Substitutions in an antibody Fv designed against a TIGR02647 family protein

The target is a TIGR02647 family protein from Pseudomonadota: MPYTQELIEEMNLLARYDLSNSLAGLKVHHDATQEVLAGIKRLHEKGLISQVDGGYLTGLGRDAAEHAQVLLTILNPTA

The starting antibody Fv, numbered sequentially along each chain, is: VH: EVTLKESGPALVKPTQTLTLTCTFSGFSMSTGGGIVGWIRQPPGKALEWLANIYYTDFKVYNPSLKNRLTISKDTSKNQVVLTMTNMDPVDTATYYCARLEGNEFDVWGQGTMVTVSS VL: DIQMTQSPSSLSASVGDRVTITCLASEDIGIYLAWYQQKPGKAPKLLIYAVDNLESGVPSRFSGSGSGTDYTLTISSLQPEDFATYYCQQDFHSVITFGGGTKVEIK

Structure prediction before any mutation:
């Protein structure tokens, strides 16, 4: 299985970003689930987002989010 | 305090391979998410980005130089290494390593001047 | 590749002058623009990130603005220590490009 639960959580978080509006960041509240809090922290450690609790996508973060969103569009034929 | 320092030869002959080492301190590339990039500047000319390496070992290269560049890290030594093949006099420049924080290079090394000539 | 065109390439100014430097991107780069200052013989220093956020320790006379493809660095009242070369940088994707630089010289 190439998709671990941790990777799925990270991809779901990347999918929440609005790629059409770079001003629209993301903020994860401290009362979110432990899985979400750990996932957002891992995205920051990987250099994909600007702050440990969200912020804006980095350049690499935009590349990753674009690939994830394109993939989801292809896989979800009725979206 | 975050610091980075470039080391390598000051003089390289045309066609030779340049190897530069960036030794850094004050941050980690093993568990802390550190990112290091290389930028060069020919005398009197603009900055040119070369490559980044992420703590995950993911690498990004300047597309115009991709076939000549290799970037790697040794996290146990706090080092990043850049290799550039087939050097030419136009590659004469000051070479910098820098930490990428978020979207920007927030701490730079002092730079090392590399001259490519016979 | 996203190209950054910076203007002017050089300018002469006096202490106290208002200085404006322009950076044009070849496509919409949104907030993904930074400005660097470089003094002769020194490494560049980050001034502004995400268009208009001052890096810690940067004097308030520096400001950034712009959106889309057009971006501006402004120094409201030029000081002796501000004579340097200034570069814009985009990082809209993982590939980074710099502007050609603007040299600010003493008149």
């Amino acid at each position: 299985m190439p998709y671990t639960q941790e990777l799925i959580e990270e991809m779901n978080l990347l999918a929440r970003y609005d790629l059409s509006n770079s001003l629209a960041g993301l903020k994860v509240h401290h009362d979110a689930t432990q899985e979400v809090l750990a996932g957002i922290k891992r995205l920051h450690e990987k250099g994909l987002i600007s702050q440990v609790d969200g912020g804006y996508l980095t350049g690499l973060g935009r590349d990753a989010a674009e690939h994830a969103q394109v993939l989801l569009t292809i896989l979800n034929p009725t979206a | 305090e975050v610091t980075l320092k470039e080391s390598g030869p000051a003089l390289v002959k045309p066609t030779q391979t340049l190897t530069l080492t960036c030794t850094f301190s004050g941050f980690s590339m093993s568990t802390g998410g550190g990112i290091v990039g290389w930028i060069r500047q020919p005398p009197g000319k603009a900055l040119e980005w070369l490559a980044n390496i992420y703590y995950t070992d993911f690498k990004v290269y300047n597309p115009s130089l991709k076939n000549r560049l290799t970037i790697s890290k040794d996290t146990s030594k706090n080092q990043v290494v850049l290799t550039m093949t087939n050097m030419d006099p136009v590659d004469t420049a000051t070479y910098y390593c820098a930490r990428l924080e978020g979207n920007e290079f927030d701490v730079w090394g002092q730079g090392t001047m590399v001259t490519v000539s016979s | 590749d996203i190209q950054m065109t910076q203007s002017p390439s050089s300018l002469s100014a006096s202490v106290g002058d208002r200085v404006t430097i322009t950076c044009l991107a070849s496509e919409d780069i949104g907030i993904y623009l930074a400005w660097y200052q470089q003094k002769p013989g020194k490494a560049p220093k980050l001034l502004i990130y995400a268009v208009d956020n001052l890096e810690s320790g940067v004097p308030s006379r520096f400001s950034g603005s712009g959106s889309g493809t057009d971006y501006t660095l402004t120094i409201s009242s030029l000081q002796p220590e501000d004579f340097a070369t200034y570069y814009c940088q985009q990082d809209f994707h993982s590939v980074i490009t710099f502007g050609g630089g603007t040299k600010v010289e003493i008149k």

All structures here are predicted, and every effect on binding is computed from them rather than measured.

In trial 1, the VH Glu104Tyr + VL Ile31Val change is predicted to hurt binding, so the starting design remains the running best. VL Val31 keeps the backbone hydrogen bond to target Ser22 and still lies against Ser22 and Leu23, but, one carbon shorter than isoleucine, it no longer reaches target Tyr56. Neither residue at VH 104 makes a steady contact, so the lost reach is the likelier cause.

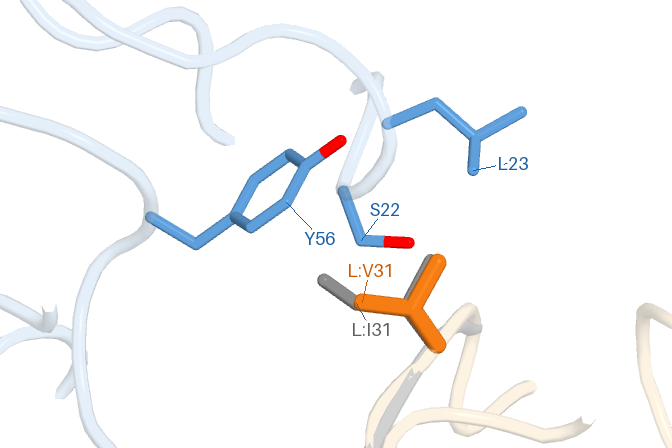
VL Ile31Val is shown with the old side chain in gray, the new one in orange, and target Ser22, Leu23 and Tyr56 in blue. Dashes in these pictures mark polar contacts in a single prediction; the text follows the consensus of the predictions, so the two can differ.

In trial 2, VL Ile31Thr + VL Tyr32Glu produces looser predicted binding than the running best and is dropped. VL Tyr32 rests against target Ser22, Leu57, Thr58 and Arg62 and hydrogen-bonds to the Leu57 backbone, whereas glutamate only grazes target Tyr56 and Leu57. VL Thr31 retains just target Leu23. Smaller, more polar side chains seem to cover this surface poorly.

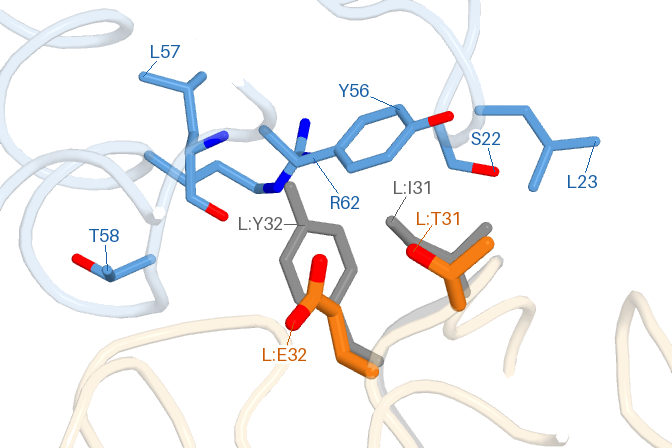
VL Ile31Thr + VL Tyr32Glu is shown with target Ser22, Leu23, Tyr56, Leu57, Thr58 and Arg62.

Following VL Tyr32Phe + VL Asp91Glu in trial 3, the Fv is expected to bind more weakly, and neither substitution is kept. Phenylalanine preserves much of the ring's packing but lacks the hydroxyl, and both the bond to target Leu57 and the contact with target Arg62 disappear. VL Phe92 also loses its backbone hydrogen bond to that arginine. The longer VL Glu91 settles against target Gly59, apparently without compensating.

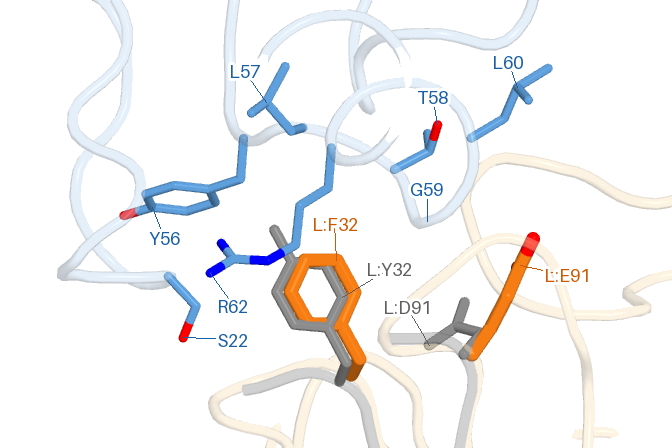
VL Tyr32Phe + VL Asp91Glu is shown with target Ser22, Leu57, Thr58, Gly59 and Arg62.

Applied to the running best in trial 4, VH Ile35Val + VH Tyr55Arg favors predicted binding and is carried forward. VH Val35 gives up a faint contact with target Gly47, and VH Arg55 only brushes target Glu45, where tyrosine lay against Glu45 and Lys46. Elsewhere, VL His93 switches its hydrogen bond from target Asp63 to Glu66, and VL Ser94 gains a backbone-to-backbone bond with target Gly59. A positive charge near target Glu45 may help, but the contacts do not clearly explain the gain.

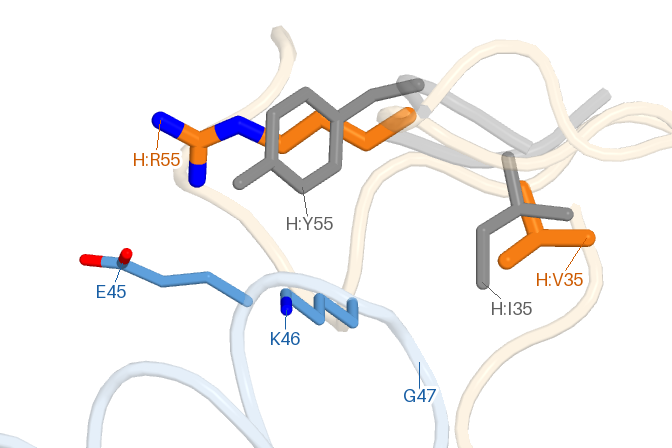
VH Ile35Val + VH Tyr55Arg is shown with target Glu45, Lys46 and Gly47.

In the prediction for trial 5, VH Gly102Asn + VH Asn103Thr appears to boost binding, and the pair joins the running best. VH Gly102, with no side chain, only skims target Thr58, while asparagine reaches target Ser50 and Tyr56. VH Thr103 stays against target Thr58 but gives up a hydrogen bond to the target Gly59 backbone. The new packing plausibly outweighs that loss.

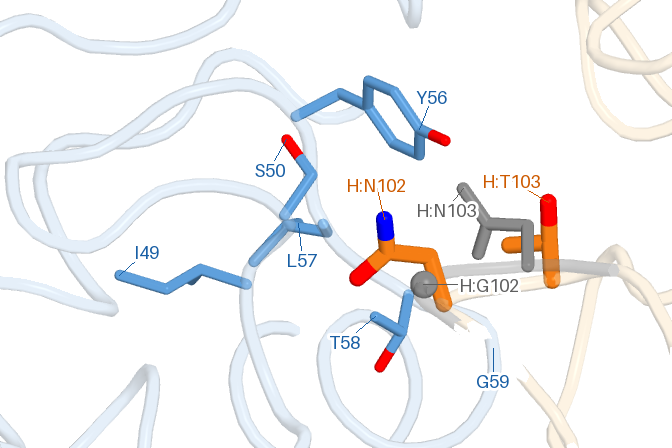
VH Gly102Asn + VH Asn103Thr is shown with target Ser50, Tyr56, Thr58 and Gly59.

In trial 6, the VH Tyr54Trp + VL Tyr32His change is predicted to hurt binding badly and is discarded. Tryptophan meets target Leu60, as VH Tyr54 does. Histidine still hydrogen-bonds to the target Leu57 backbone, but its packing moves from target Ser22, Leu57 and Arg62 to Tyr56 and Thr58, and neighboring VL Ile31 loses its hold on target Ser22. Keeping the backbone bond therefore seems insufficient without the surrounding fit.

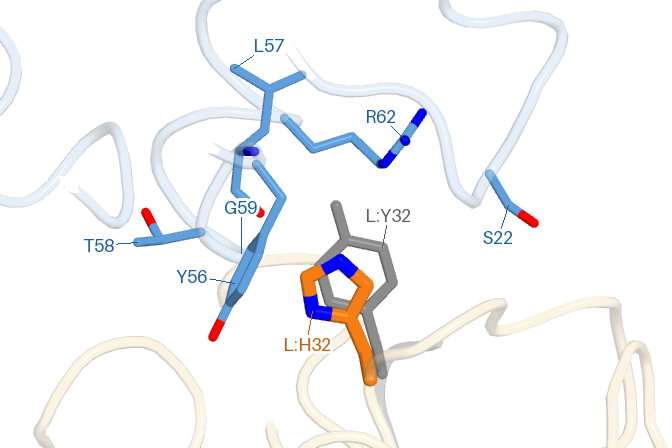
VL Tyr32His is shown with target Ser22, Tyr56, Leu57, Thr58 and Arg62.

In trial 7, VH Asn102His + VL Ser94Ile produces much looser computed binding than the running best, which stands. VH His102 keeps target Ser50 but trades Tyr56 for Thr58. VL Ile94 still touches target Leu60, yet it replaces serine's hydrogen bond to target Asp63 with a nonpolar contact. Pressing hydrocarbon against a carboxylate is generally costly, although either substitution could contribute here.

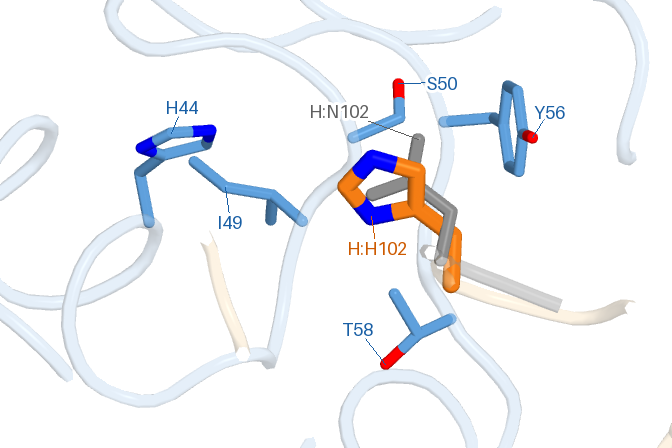
VH Asn102His is shown with target Ser50, Tyr56 and Thr58.

Following VL Gly30Ala + VL Tyr32Arg in trial 8, the Fv is predicted to bind far more weakly, and the pair is dropped. VL 30 hardly meets target Ser22 with either residue. VL Arg32 makes only glancing contacts with target Ser22, Tyr56 and Leu57, while VL Ile31 lets go of target Ser22 and VH Asn102 of target Tyr56. A flexible cation probably replaces the flat ring poorly, especially near target Arg62.

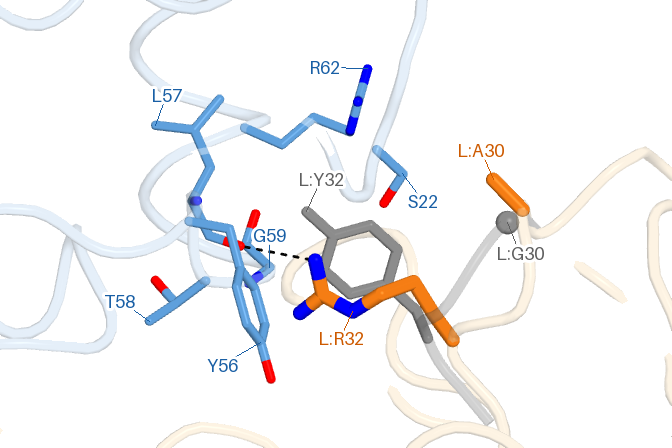
VL Gly30Ala + VL Tyr32Arg is shown with target Ser22, Tyr56, Leu57 and Arg62.

Applied to the running best in trial 9, VH Arg55Tyr + VL Asp91Ser is neutral for predicted binding and is not adopted. VH Arg55 by now lies against target Glu45, and the restored tyrosine does the same. Serine at VL 91, like aspartate, only grazes target Gly59. Unless their effects cancel, both positions tolerate these swaps, which cautions against crediting arginine alone for trial 4.

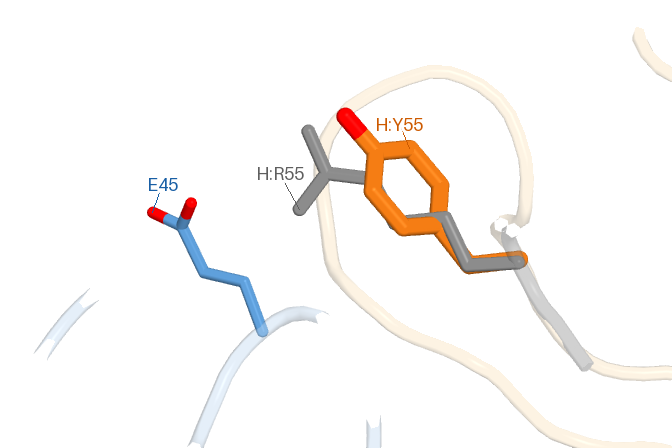
VH Arg55Tyr is shown with target Glu45.

As modelled in trial 10, VL Tyr32Met + VL Phe92Asp appears to compromise binding severely and is set aside. VL Asp92 forms a salt bridge with target Arg62 in place of phenylalanine's packing. Methionine, however, loses the hydrogen bond to target Leu57 and only skims that residue and target Tyr56. The attractive charge pair does not seem to repay the removal of two aromatic rings.

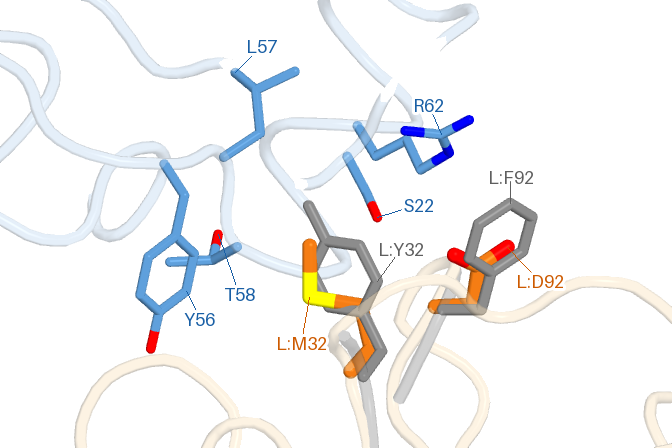
VL Tyr32Met + VL Phe92Asp is shown with target Ser22, Tyr56, Leu57 and Arg62.

In trial 11, the VH Tyr54Val + VL Tyr32Trp change greatly hurts predicted binding and is not kept. The small VH Val54 touches target Lys46 instead of Leu60. VL Trp32 contacts target Ser22, Tyr56 and Arg62 but makes no bond to Leu57, and VL Ile31 loses target Ser22 and Tyr56. The larger ring may be crowding out its neighbor.

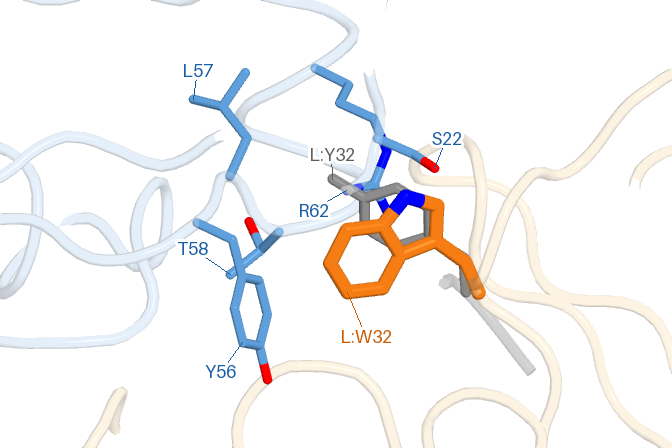
VL Tyr32Trp is shown with target Ser22, Tyr56, Leu57 and Arg62.

In trial 12, VH Arg55Leu + VH Asn102Gly produces looser modelled binding than the running best, which is unchanged. Leucine maintains the contact with target Glu45, though without a complementary charge. Returning VH 102 to glycine removes the packing against target Ser50 and Tyr56, leaving a faint touch on Thr58. This supports a useful role for the asparagine without isolating it.

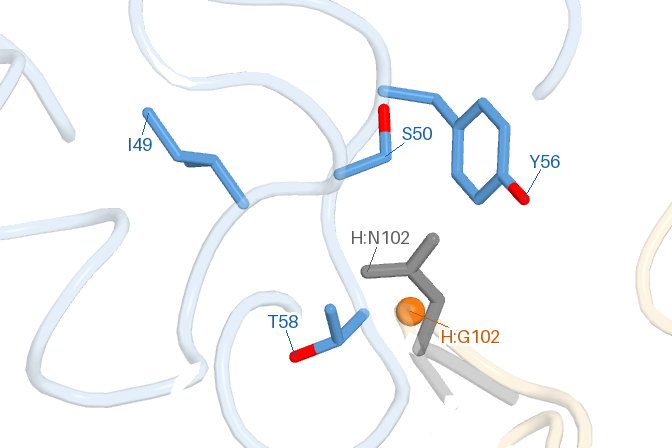
VH Asn102Gly is shown with target Ser50, Tyr56 and Thr58.

Following VH Gly33Leu + VL Tyr32Leu in trial 13, the Fv is expected to bind more weakly, so both are discarded. VH Leu33 fits against target His44 and Glu45, which glycine scarcely reaches. VL Leu32, lacking both ring and hydroxyl, contacts only target Tyr56, and VL Ile31 again loses target Ser22. The added VH contact apparently cannot offset these losses.

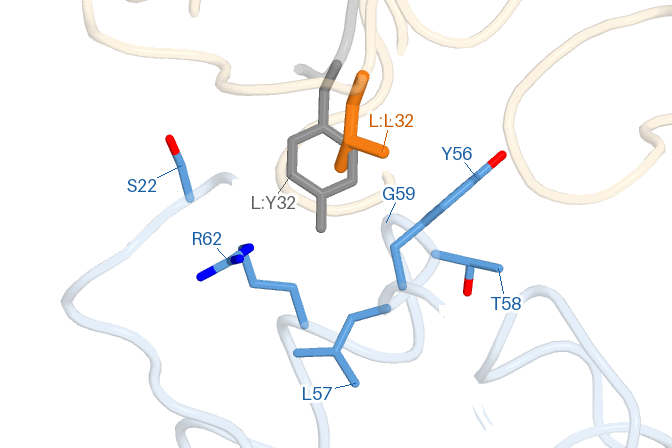
VL Tyr32Leu is shown with target Ser22, Tyr56, Leu57 and Arg62.

Applied to the running best in trial 14, VH Tyr54Glu + VH Asn102Thr strongly disfavors predicted binding and is dropped. The variant cannot be placed reliably on the target, so its contacts are unknown. Beforehand, VH Tyr54 lies against target Leu60, and VH Asn102 against target Ser50 and Tyr56. A carboxylate would be a poor partner for that leucine, but this explanation is conjecture.

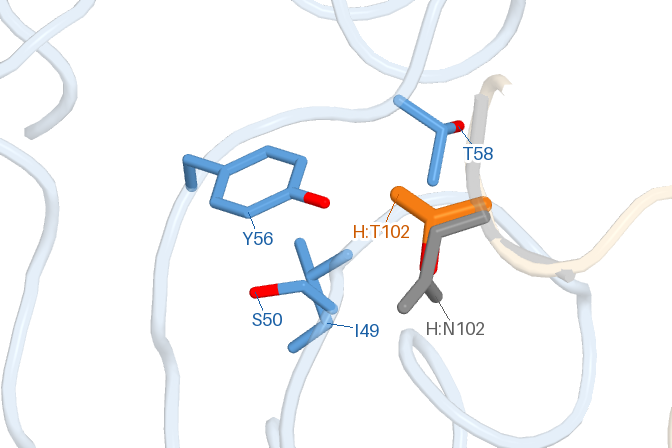
VH Asn102Thr is shown with target Ser50, Tyr56 and Thr58, with the variant laid onto the earlier design's pose.

In the prediction for trial 15, VH Glu104Tyr + VL Ala50Thr appears to boost binding, giving a new running best. VL Ala50 has no stable contact, whereas the larger, branched threonine reaches target Tyr56. VH 104 only brushes that same tyrosine before and after. The contacts point toward the threonine, although removing the VH charge could also matter.

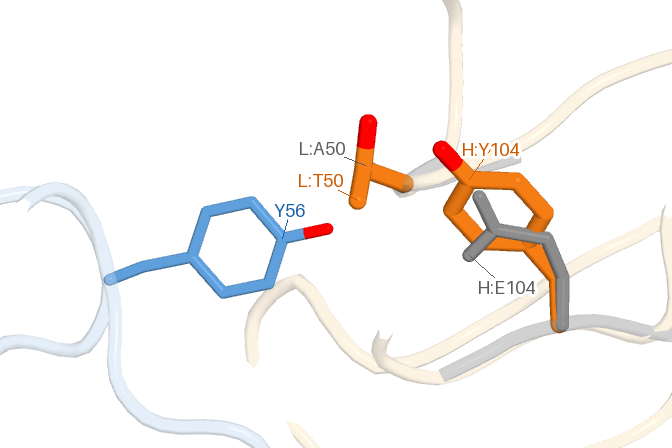
VH Glu104Tyr + VL Ala50Thr is shown with target Tyr56.

In trial 16, the VL Ile31Val + VL Thr50Ala change is computed to hurt binding, so isoleucine and threonine stay. Both shortened side chains lose target Tyr56, as does the unchanged VH Asn102, while VL Val31 retains target Ser22 and Leu23. As in trial 1, the result suggests that packing around target Tyr56 is valuable.

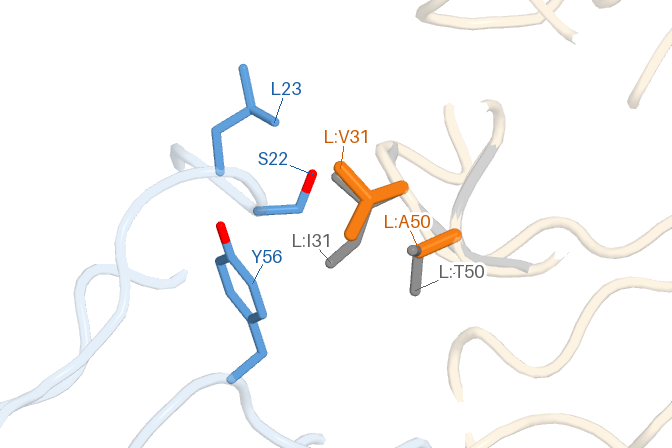
VL Ile31Val + VL Thr50Ala is shown with target Ser22, Leu23 and Tyr56.

In trial 17, VH Phe58Leu + VL Phe92Val produces looser predicted binding than the running best and is not adopted. VH Leu58 still meets target Leu60, but VL Val92 only grazes target Gly59 and Arg62, where phenylalanine lies against the arginine. A broad aromatic face probably suits that long side chain better than a short, branched one does.

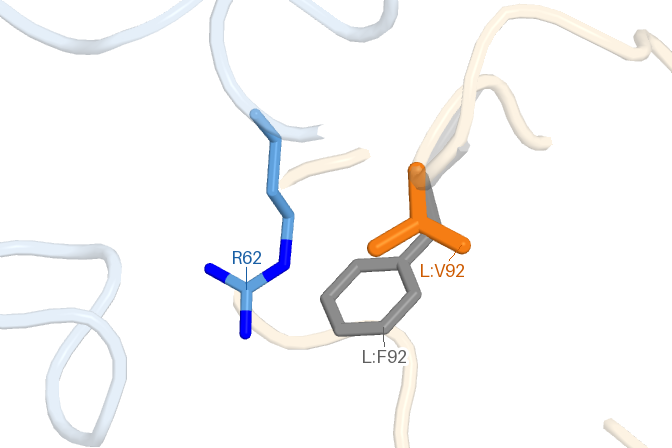
VL Phe92Val is shown with target Arg62.

The overall best is the design from trial 15, which is predicted to bind far better than the start and has a confidently modelled interface. It carries VH Ile35Val + VH Tyr55Arg + VH Gly102Asn + VH Asn103Thr + VH Glu104Tyr + VL Ala50Thr.

Its sequence is: VH: EVTLKESGPALVKPTQTLTLTCTFSGFSMSTGGGVVGWIRQPPGKALEWLANIYRTDFKVYNPSLKNRLTISKDTSKNQVVLTMTNMDPVDTATYYCARLENTYFDVWGQGTMVTVSS VL: DIQMTQSPSSLSASVGDRVTITCLASEDIGIYLAWYQQKPGKAPKLLIYTVDNLESGVPSRFSGSGSGTDYTLTISSLQPEDFATYYCQQDFHSVITFGGGTKVEIK

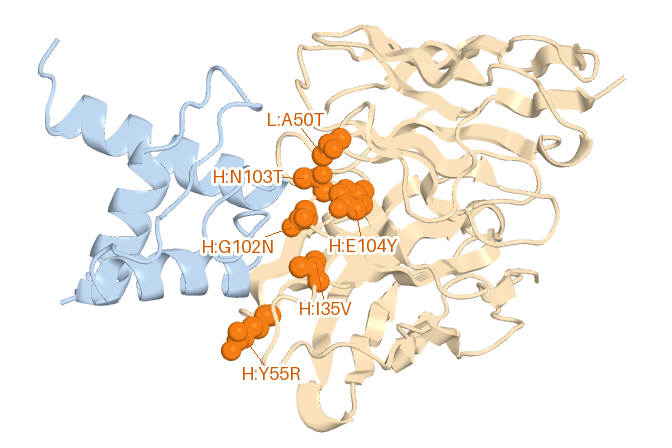
The whole final complex is shown with the target in pale blue, the binder in pale orange, and side chains that differ from the start as orange spheres.

Because substitutions come in pairs throughout, preferences at single positions are inferences. The predictions most consistently favor tyrosine at VL 32, which combines packing against target Ser22, Tyr56, Leu57 and Arg62 with a hydrogen bond to the Leu57 backbone. Every variant replacing it fares worse, whether the newcomer is aromatic, aliphatic or charged. They also favor surrounding target Tyr56 with side chains that reach it: VL Ile31, which also holds target Ser22 and Leu23, VL Thr50, and VH Asn102, which also meets target Ser50.

Elsewhere, the predictions favor aromatic rings at VH 54 and VH 58 against target Leu60, phenylalanine at VL 92 against target Arg62, and a small hydrogen-bond donor, VL Ser94, beside target Asp63. VH Thr56 and VH Thr103 complete the interface at target Lys46 and Thr58 respectively, while VH 55 appears more forgiving. The changes to avoid are shortening the side chains around target Tyr56, putting a nonpolar group against target Asp63, and giving up aromatic packing for a salt bridge or for extra contact elsewhere.